Interviewer: The target is a nuclear transport factor 2 family protein from Isoptericola, and the binder is an 80-residue minibinder.

Target sequence: MSRNADLESRLDQVESIQALHRVVAEYAHGADKRDLGRFLATFHADGVWDVGVARFVGGDQIRAAIEHQWDAQPQMHHWTTNTSITLTGRDTADGVSDVAALTQVADGRWVLSAGSYFDSFERRDGIWAIAARRAVVHSSVDLAP

Starting binder: RRKYNFTEEELEEMAEMLREFARDLEKRLGDGGRIELYVSIDDDDDDKINIDEDDADDLVDFFIFFFGFPDFEEKIRKRR

Where do they meet?

Designer: The site spans a target helix carrying Asp60 to Ala72, a loop and strand from Val51 to Val57, and neighboring strands bearing Val111 and Val137. The binder covers it with two helices and an extended loop. Every structure and outcome here is computed, and none is measured.

Interviewer: What does the first round, L29A+I35V, do?

Designer: It ranks better and becomes the current lead. On the binder's first helix, Ala29 still meets target Asp60 and Gln61 but gives up Ala64. In the binder's loop, Val35 rests on target Phe56 as isoleucine did. Smaller side chains may let this region settle more comfortably, though neither mutation can be credited alone.

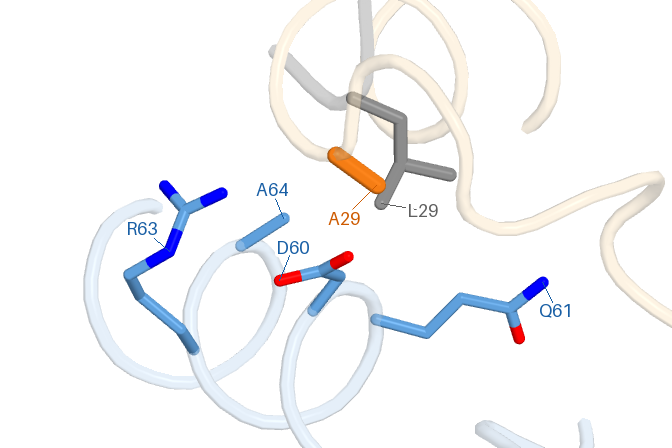
L29A beside target Asp60, Gln61 and Ala64, with the old side chain gray, the new one orange and target residues blue. The close-ups each come from a single predicted structure, whose polar contacts are dashed; the discussion ignores those that don't recur across predictions.

Interviewer: And A29T+D31H+R34N+E36Y?

Designer: That ranks far worse. Binder Thr29 loses target Gln61, and Tyr36 cannot form glutamate's salt bridge with target Arg55. Binder Asn34 keeps the backbone hydrogen bond to Gln61, while His31 has no lasting contact. The cost could come from any of these mutations.

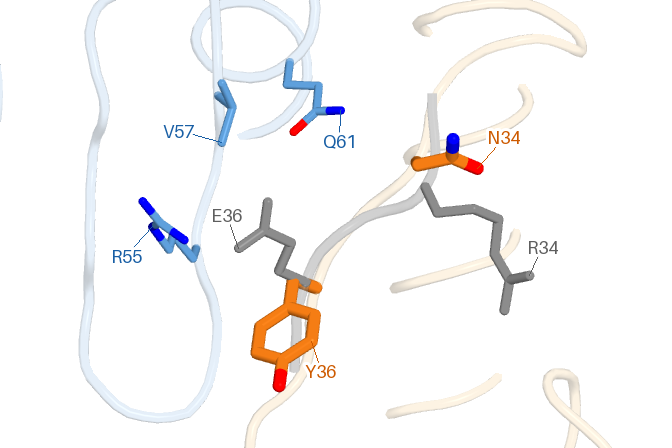
E36Y and R34N near target Arg55, Val57 and Gln61.

Interviewer: What about G32V+Y38L?

Designer: Predicted affinity decreases sharply. Binder Leu38 preserves the backbone pairing with target Val53 but, lacking a hydroxyl, loses tyrosine's hydrogen bonds to target Asp50 and Arg55. Binder Val32 gains contact with target Asp60, yet replacing a flexible glycine may strain the loop.

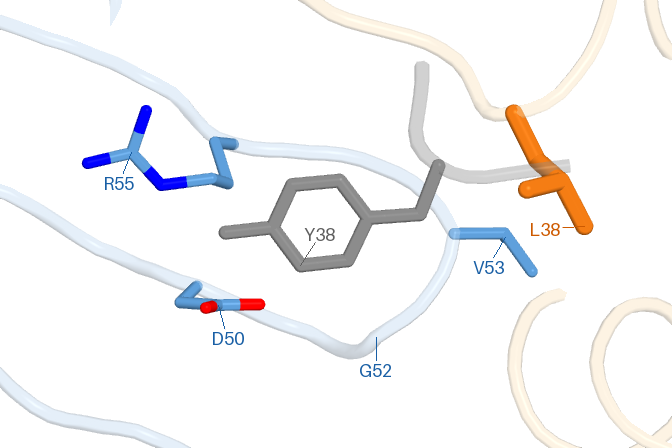
Y38L with target Asp50, Gly52, Val53 and Arg55.

Interviewer: How does R28N+I64N+F65Y+F66I fare?

Designer: It ranks far worse, and the binder can no longer be placed reliably, so I can only describe what is removed. Binder Phe66 filled a largely hydrophobic patch around target Trp49, Val51 and Phe56, and binder Arg28 paired with target Asp71. Losing either could matter, as could the added polarity at binder positions 64 and 65.

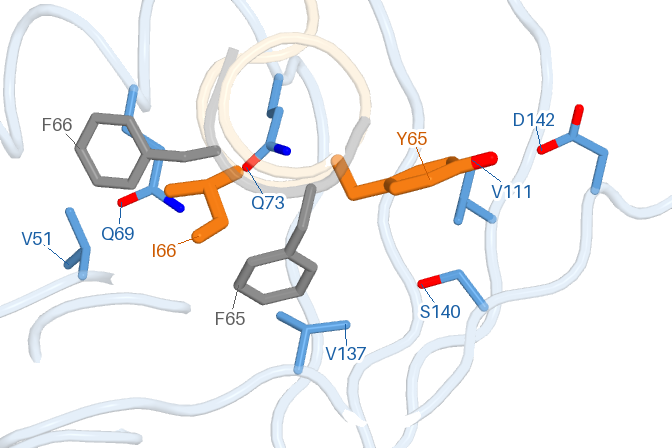
F66I and F65Y near target Val51, Gln69, Gln73 and Val137.

Interviewer: What happens with L25I+D44E+F65T+F67A?

Designer: Predicted affinity increases, making this the current lead. Binder Ile25 keeps target Phe56 and Ala64 while trading Gln61 and Ala65 for His68. On the binder's second helix, Thr65 retains target Val137 and a backbone hydrogen bond to Gln73, and Ala67 gives up target His68. Binder Glu44 has no steady contact. Those two aromatic rings seem dispensable, but the contacts don't clearly explain the gain.

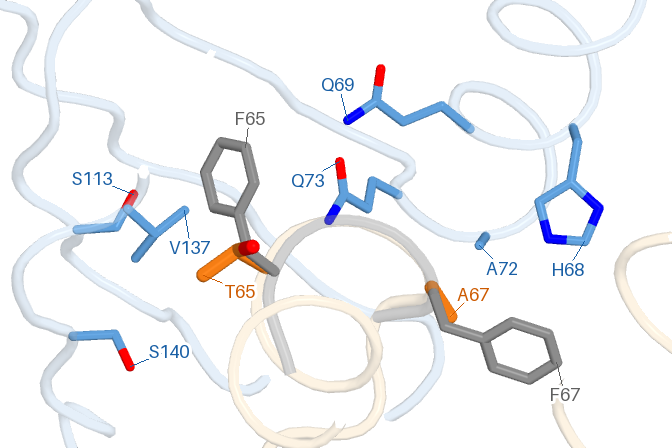
F65T and F67A with target His68, Ala72, Gln73 and Val137.

Interviewer: And E36F+Y38L?

Designer: The ranking holds about level, and the current lead stays. Binder position 36 loses its salt bridge to target Arg55, but both positions keep their backbone pairing, which may matter more. Since Y38L is tolerated here, G32V becomes the likelier culprit earlier, although binder Tyr38 then had hydrogen bonds that the current lead lacks.

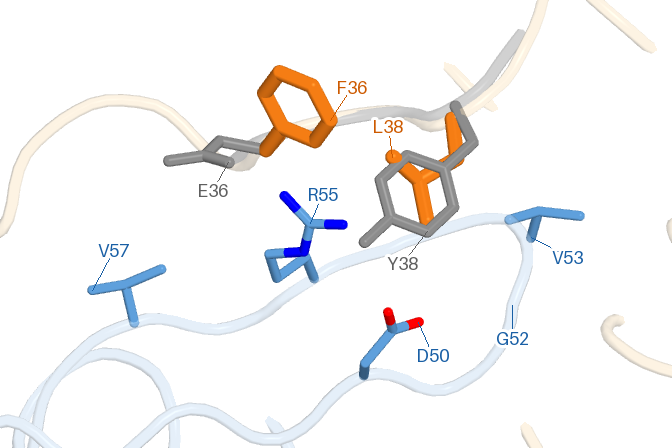
Y38L and E36F along target Gly52, Val53 and Arg55.

Interviewer: What comes of A29V+R34L?

Designer: It ranks worse. Binder Val29 still touches target Asp60 and Gln61, and Leu34 keeps the backbone bond to Gln61, so the contacts offer no explanation. Valine's poorer fit in helices is one possibility.

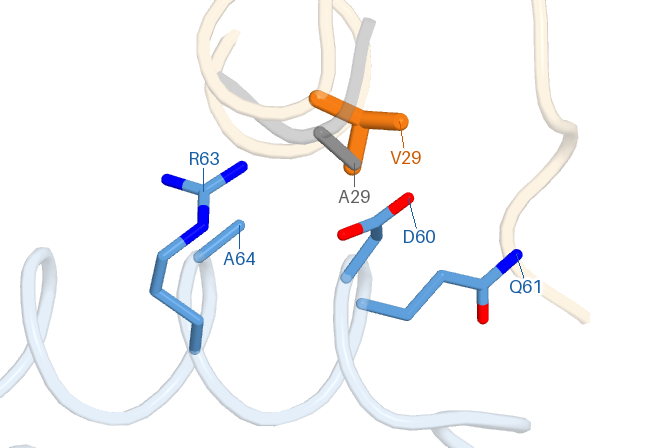
A29V beside target Asp60, Gln61 and Ala64.

Interviewer: How about P70K+D71N?

Designer: Predicted affinity is essentially unchanged, so neither is kept. In the loop after the binder's second helix, Pro70's contact with target Val105 and Asp71's salt bridge to target Arg109 disappear, and both replacements just graze target Asp107. This edge appears to contribute little.

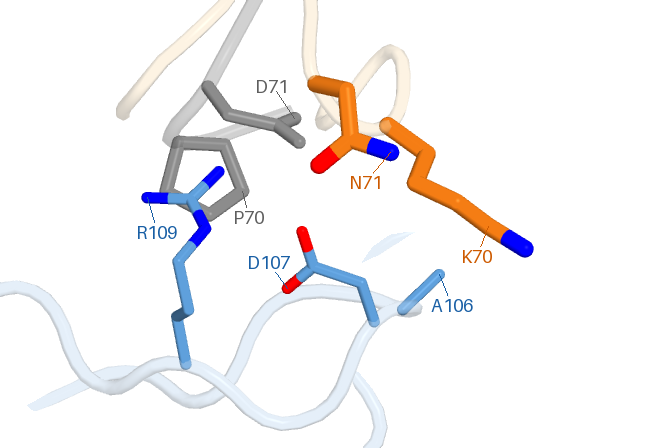
P70K and D71N near target Asp107 and Arg109, with the old binder overlaid on the new pose.

Interviewer: What does A29R+I64F give?

Designer: A large decrease in predicted affinity. Binder Arg29 loses target Asp60 despite their opposite charges, and Phe64 only skims the surface. Binder Arg34 also loses its bond to target Gln61, and Val35 leaves target Phe56, suggesting that a long side chain at 29 displaces the adjoining loop.

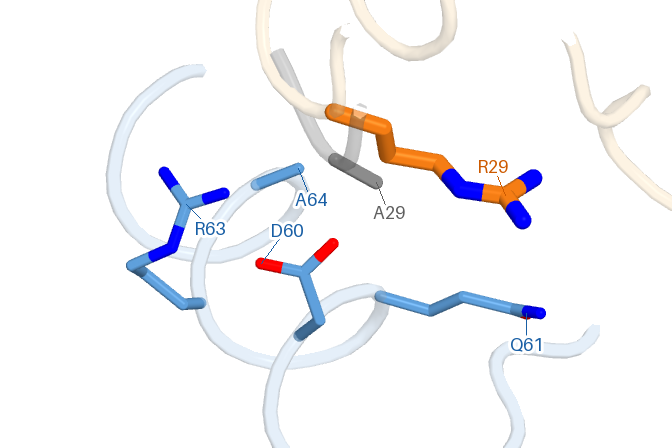
A29R with target Asp60, Gln61 and Arg63.

Interviewer: And E36N+L37M+D58E+F66Y?

Designer: This round ranks worse. Binder Tyr66 keeps target Val51 but loses Trp49, Phe56, Ala65 and Gln69, plausibly because its hydroxyl suits that greasy patch poorly. The other mutations may contribute: binder Asn36 loses the salt bridge, though Met37 stays on target Ala54 and Glu58 remains marginal.

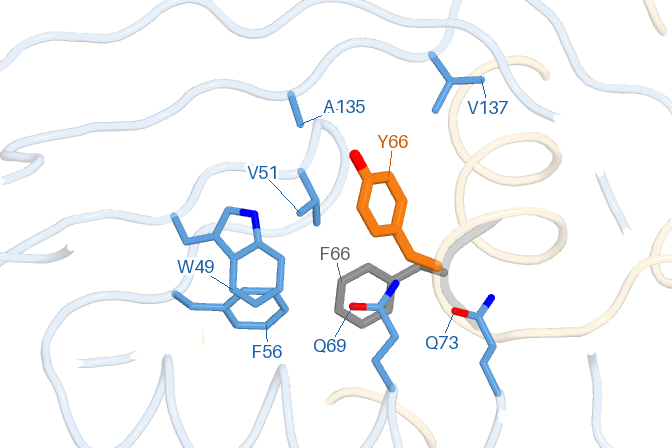
F66Y among target Trp49, Val51, Phe56 and Gln69.

Interviewer: What is the effect of R28K+A29D?

Designer: Predicted affinity decreases. Binder Lys28 preserves the salt bridge to target Asp71 but no longer lies against His68. Binder Asp29 keeps alanine's contacts while putting a negative charge next to target Asp60, which may repel it.

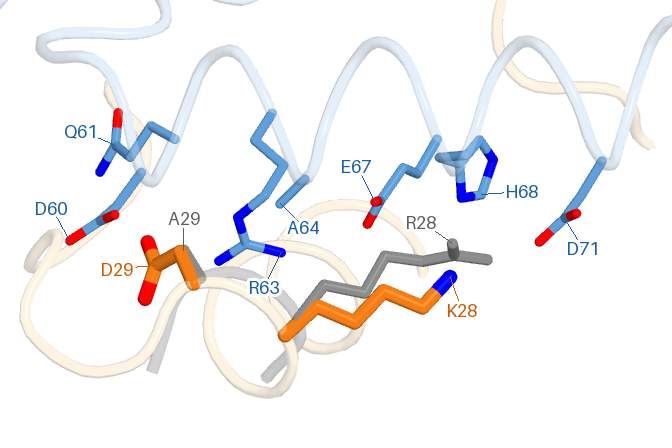
R28K and A29D facing target Asp60, Gln61, His68 and Asp71.

Interviewer: How does R28I+D61Y compare?

Designer: It ranks about the same and is not carried forward. Binder Ile28 loses target His68 and the Asp71 salt bridge. Meanwhile binder Tyr61 hydrogen-bonds to target Ser113 and reaches Ser140, while binder Thr65 loses its contacts. Gains and losses may cancel, so arginine at 28 is not indispensable in every setting.

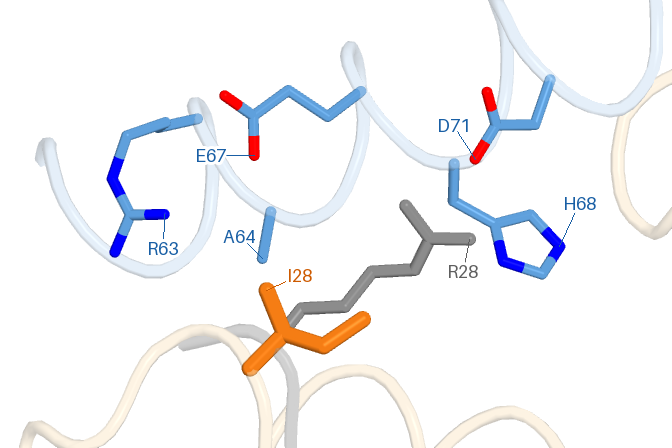
R28I beside target Arg63, Ala64, His68 and Asp71.

Interviewer: What about E36A+Y38F?

Designer: There is no appreciable change, and the current lead stands. Binder Ala36 drops the salt bridge with target Arg55, and Phe38 reproduces tyrosine's contacts. Both keep their backbone hydrogen bonds, again suggesting that this stretch relies mainly on its main chain.

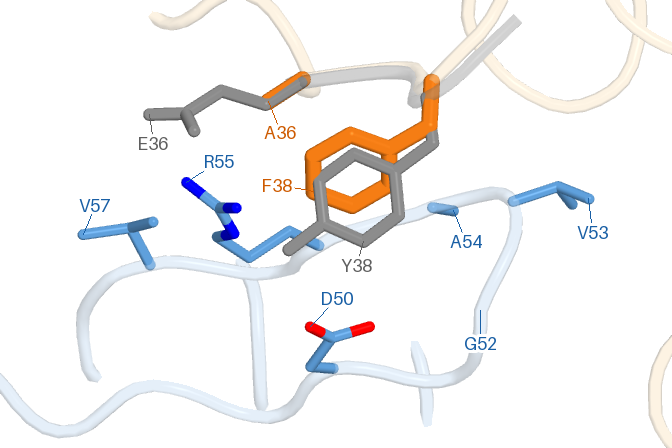
Y38F and E36A along target Val53, Ala54 and Arg55.

Interviewer: And R34K+D58E?

Designer: It roughly ties with the current lead, which stays. Binder Lys34 loses the backbone bond to target Gln61, while the longer Glu58 makes fuller contact with target Val53. Either both effects are small or they offset each other.

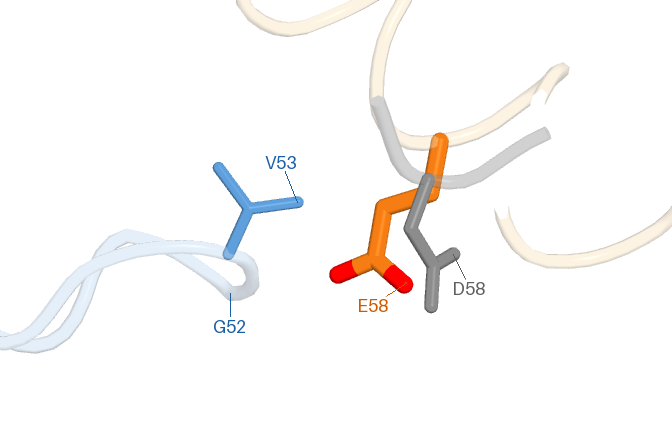
D58E near target Gly52 and Val53.

Interviewer: What does I64V+D71R do?

Designer: Predicted affinity hardly moves, and neither mutation is retained. Binder Val64 brushes the same residues as isoleucine. Binder Arg71 turns a salt bridge with target Arg109 into a meeting of like charges, so charge pairing there seems unimportant, perhaps because water screens it.

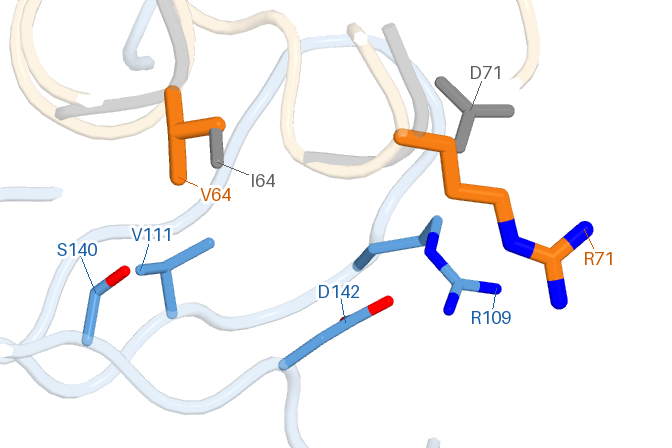
D71R and I64V with target Arg109, Val111 and Ser140.

Interviewer: How does R28L+T65K turn out?

Designer: It ranks worse. Binder Leu28 keeps only the backbone bond to target Arg63, losing Ala64, His68 and Asp71. Binder Lys65 exchanges packing against target Val137 for a hydrogen bond to Ser140, and binder Asp61 also leaves Val137. The new bond apparently cannot cover those losses.

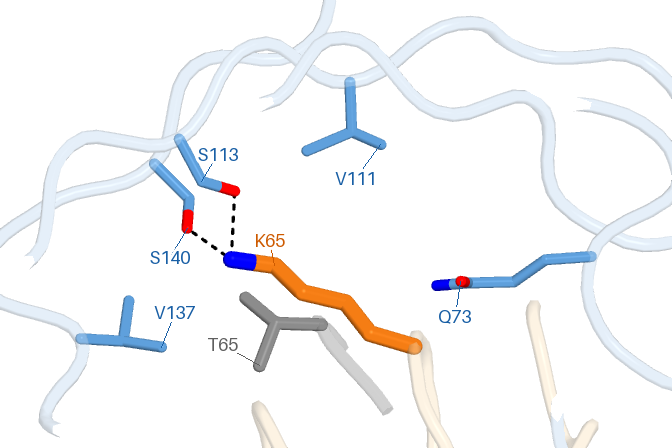
T65K near target Gln73, Val137 and Ser140.

Interviewer: And A29L+I64Y?

Designer: Predicted affinity decreases. Binder Tyr64 gains hydrogen bonding to target Asp142 and lies against Val111 and Ser140, while binder Leu29 regains target Ala64. However, binder Ile25 comes off target Phe56. Leucine may prop the first helix away from that residue; added contacts need not mean a better fit.

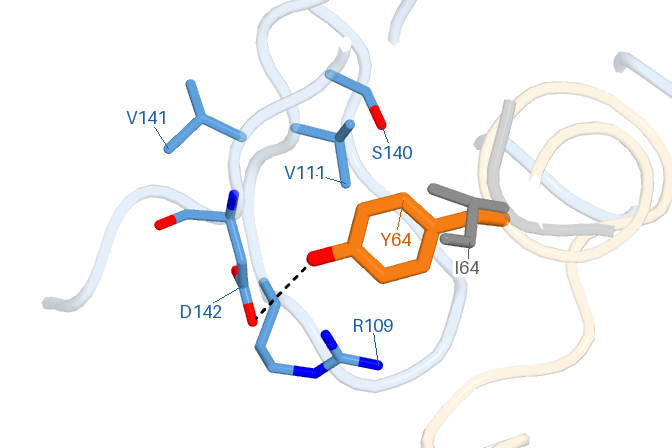
I64Y with target Val111, Ser140 and Asp142.

Interviewer: What happens with L59V+I64T?

Designer: It ranks better and takes over as the current lead. Binder Val59 eases away from target Val53, and Thr64 only brushes target Val111 and Ser140. Nearby, binder Phe66 gains backbone hydrogen bonds to target Gln69 and Gln73 while losing Ala65, and binder Thr65 gives up its Gln73 bond. The smaller side chains may let the second helix reseat, though their separate effects are unknown.

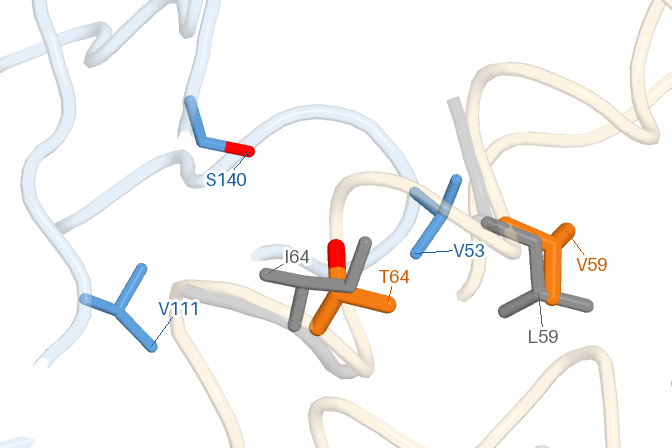
I64T and L59V near target Val53, Val111 and Ser140.

Interviewer: What about R28F+L37F+V59W+A67M?

Designer: That design ranks far worse. Binder Phe28 loses target Ala64, His68 and the Asp71 salt bridge. Binder Phe37 stays on target Ala54, Met67 reaches target His68, and Trp59 presses on target Val53 as binder Leu18 loses it. Crowding and the loss of arginine are both plausible causes.

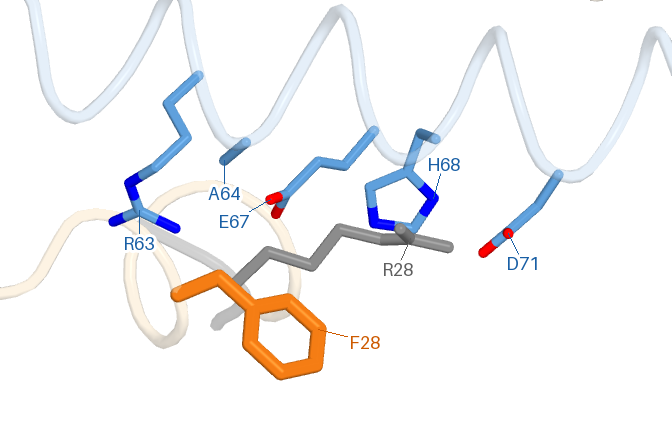
R28F facing target Arg63, Ala64, His68 and Asp71.

Interviewer: Which design is best overall?

Designer: The one carrying L25I+L29A+I35V+D44E+L59V+I64T+F65T+F67A. It ranks far better than the start, and its interface is predicted with confidence.

Final binder: RRKYNFTEEELEEMAEMLREFARDIEKRAGDGGRVELYVSIDDEDDDKINIDEDDADDVVDFFTTFAGFPDFEEKIRKRR

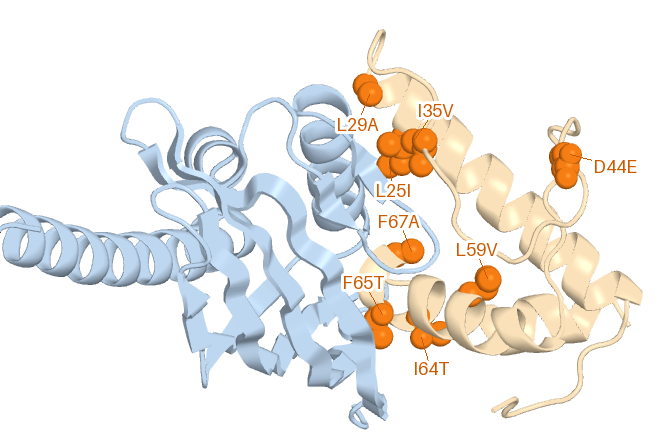
The whole final complex, with the target pale blue, the binder pale orange and side chains that differ from the start as orange spheres.

Interviewer: So what does this target want from a binder?

Designer: The predictions favor a hydrophobic center with compact residues around it. Binder Phe66 sits against target Trp49, Val51 and Phe56, while binder Phe21, Ile25 and Val35 also cover Phe56. On the binder's first helix, they favor alanine at 29, since every round that enlarges it ranks worse, and generally arginine at 28, reaching target His68 and Asp71. Mutations always come in groups, so these preferences are inferences.

Binder positions 36 and 38 should keep their backbone pairing with target Arg55 and Val53, though their side chains can vary, as can those at binder 70 and 71. Around Phe66, the predictions favor modest side chains: binder Val59, Thr64, Thr65 and Ala67. They argue against replacing binder Phe66, even with tyrosine, against bulk or charge at 29, and, more tentatively, against replacing binder Gly32 or adding several large residues to the interface at once.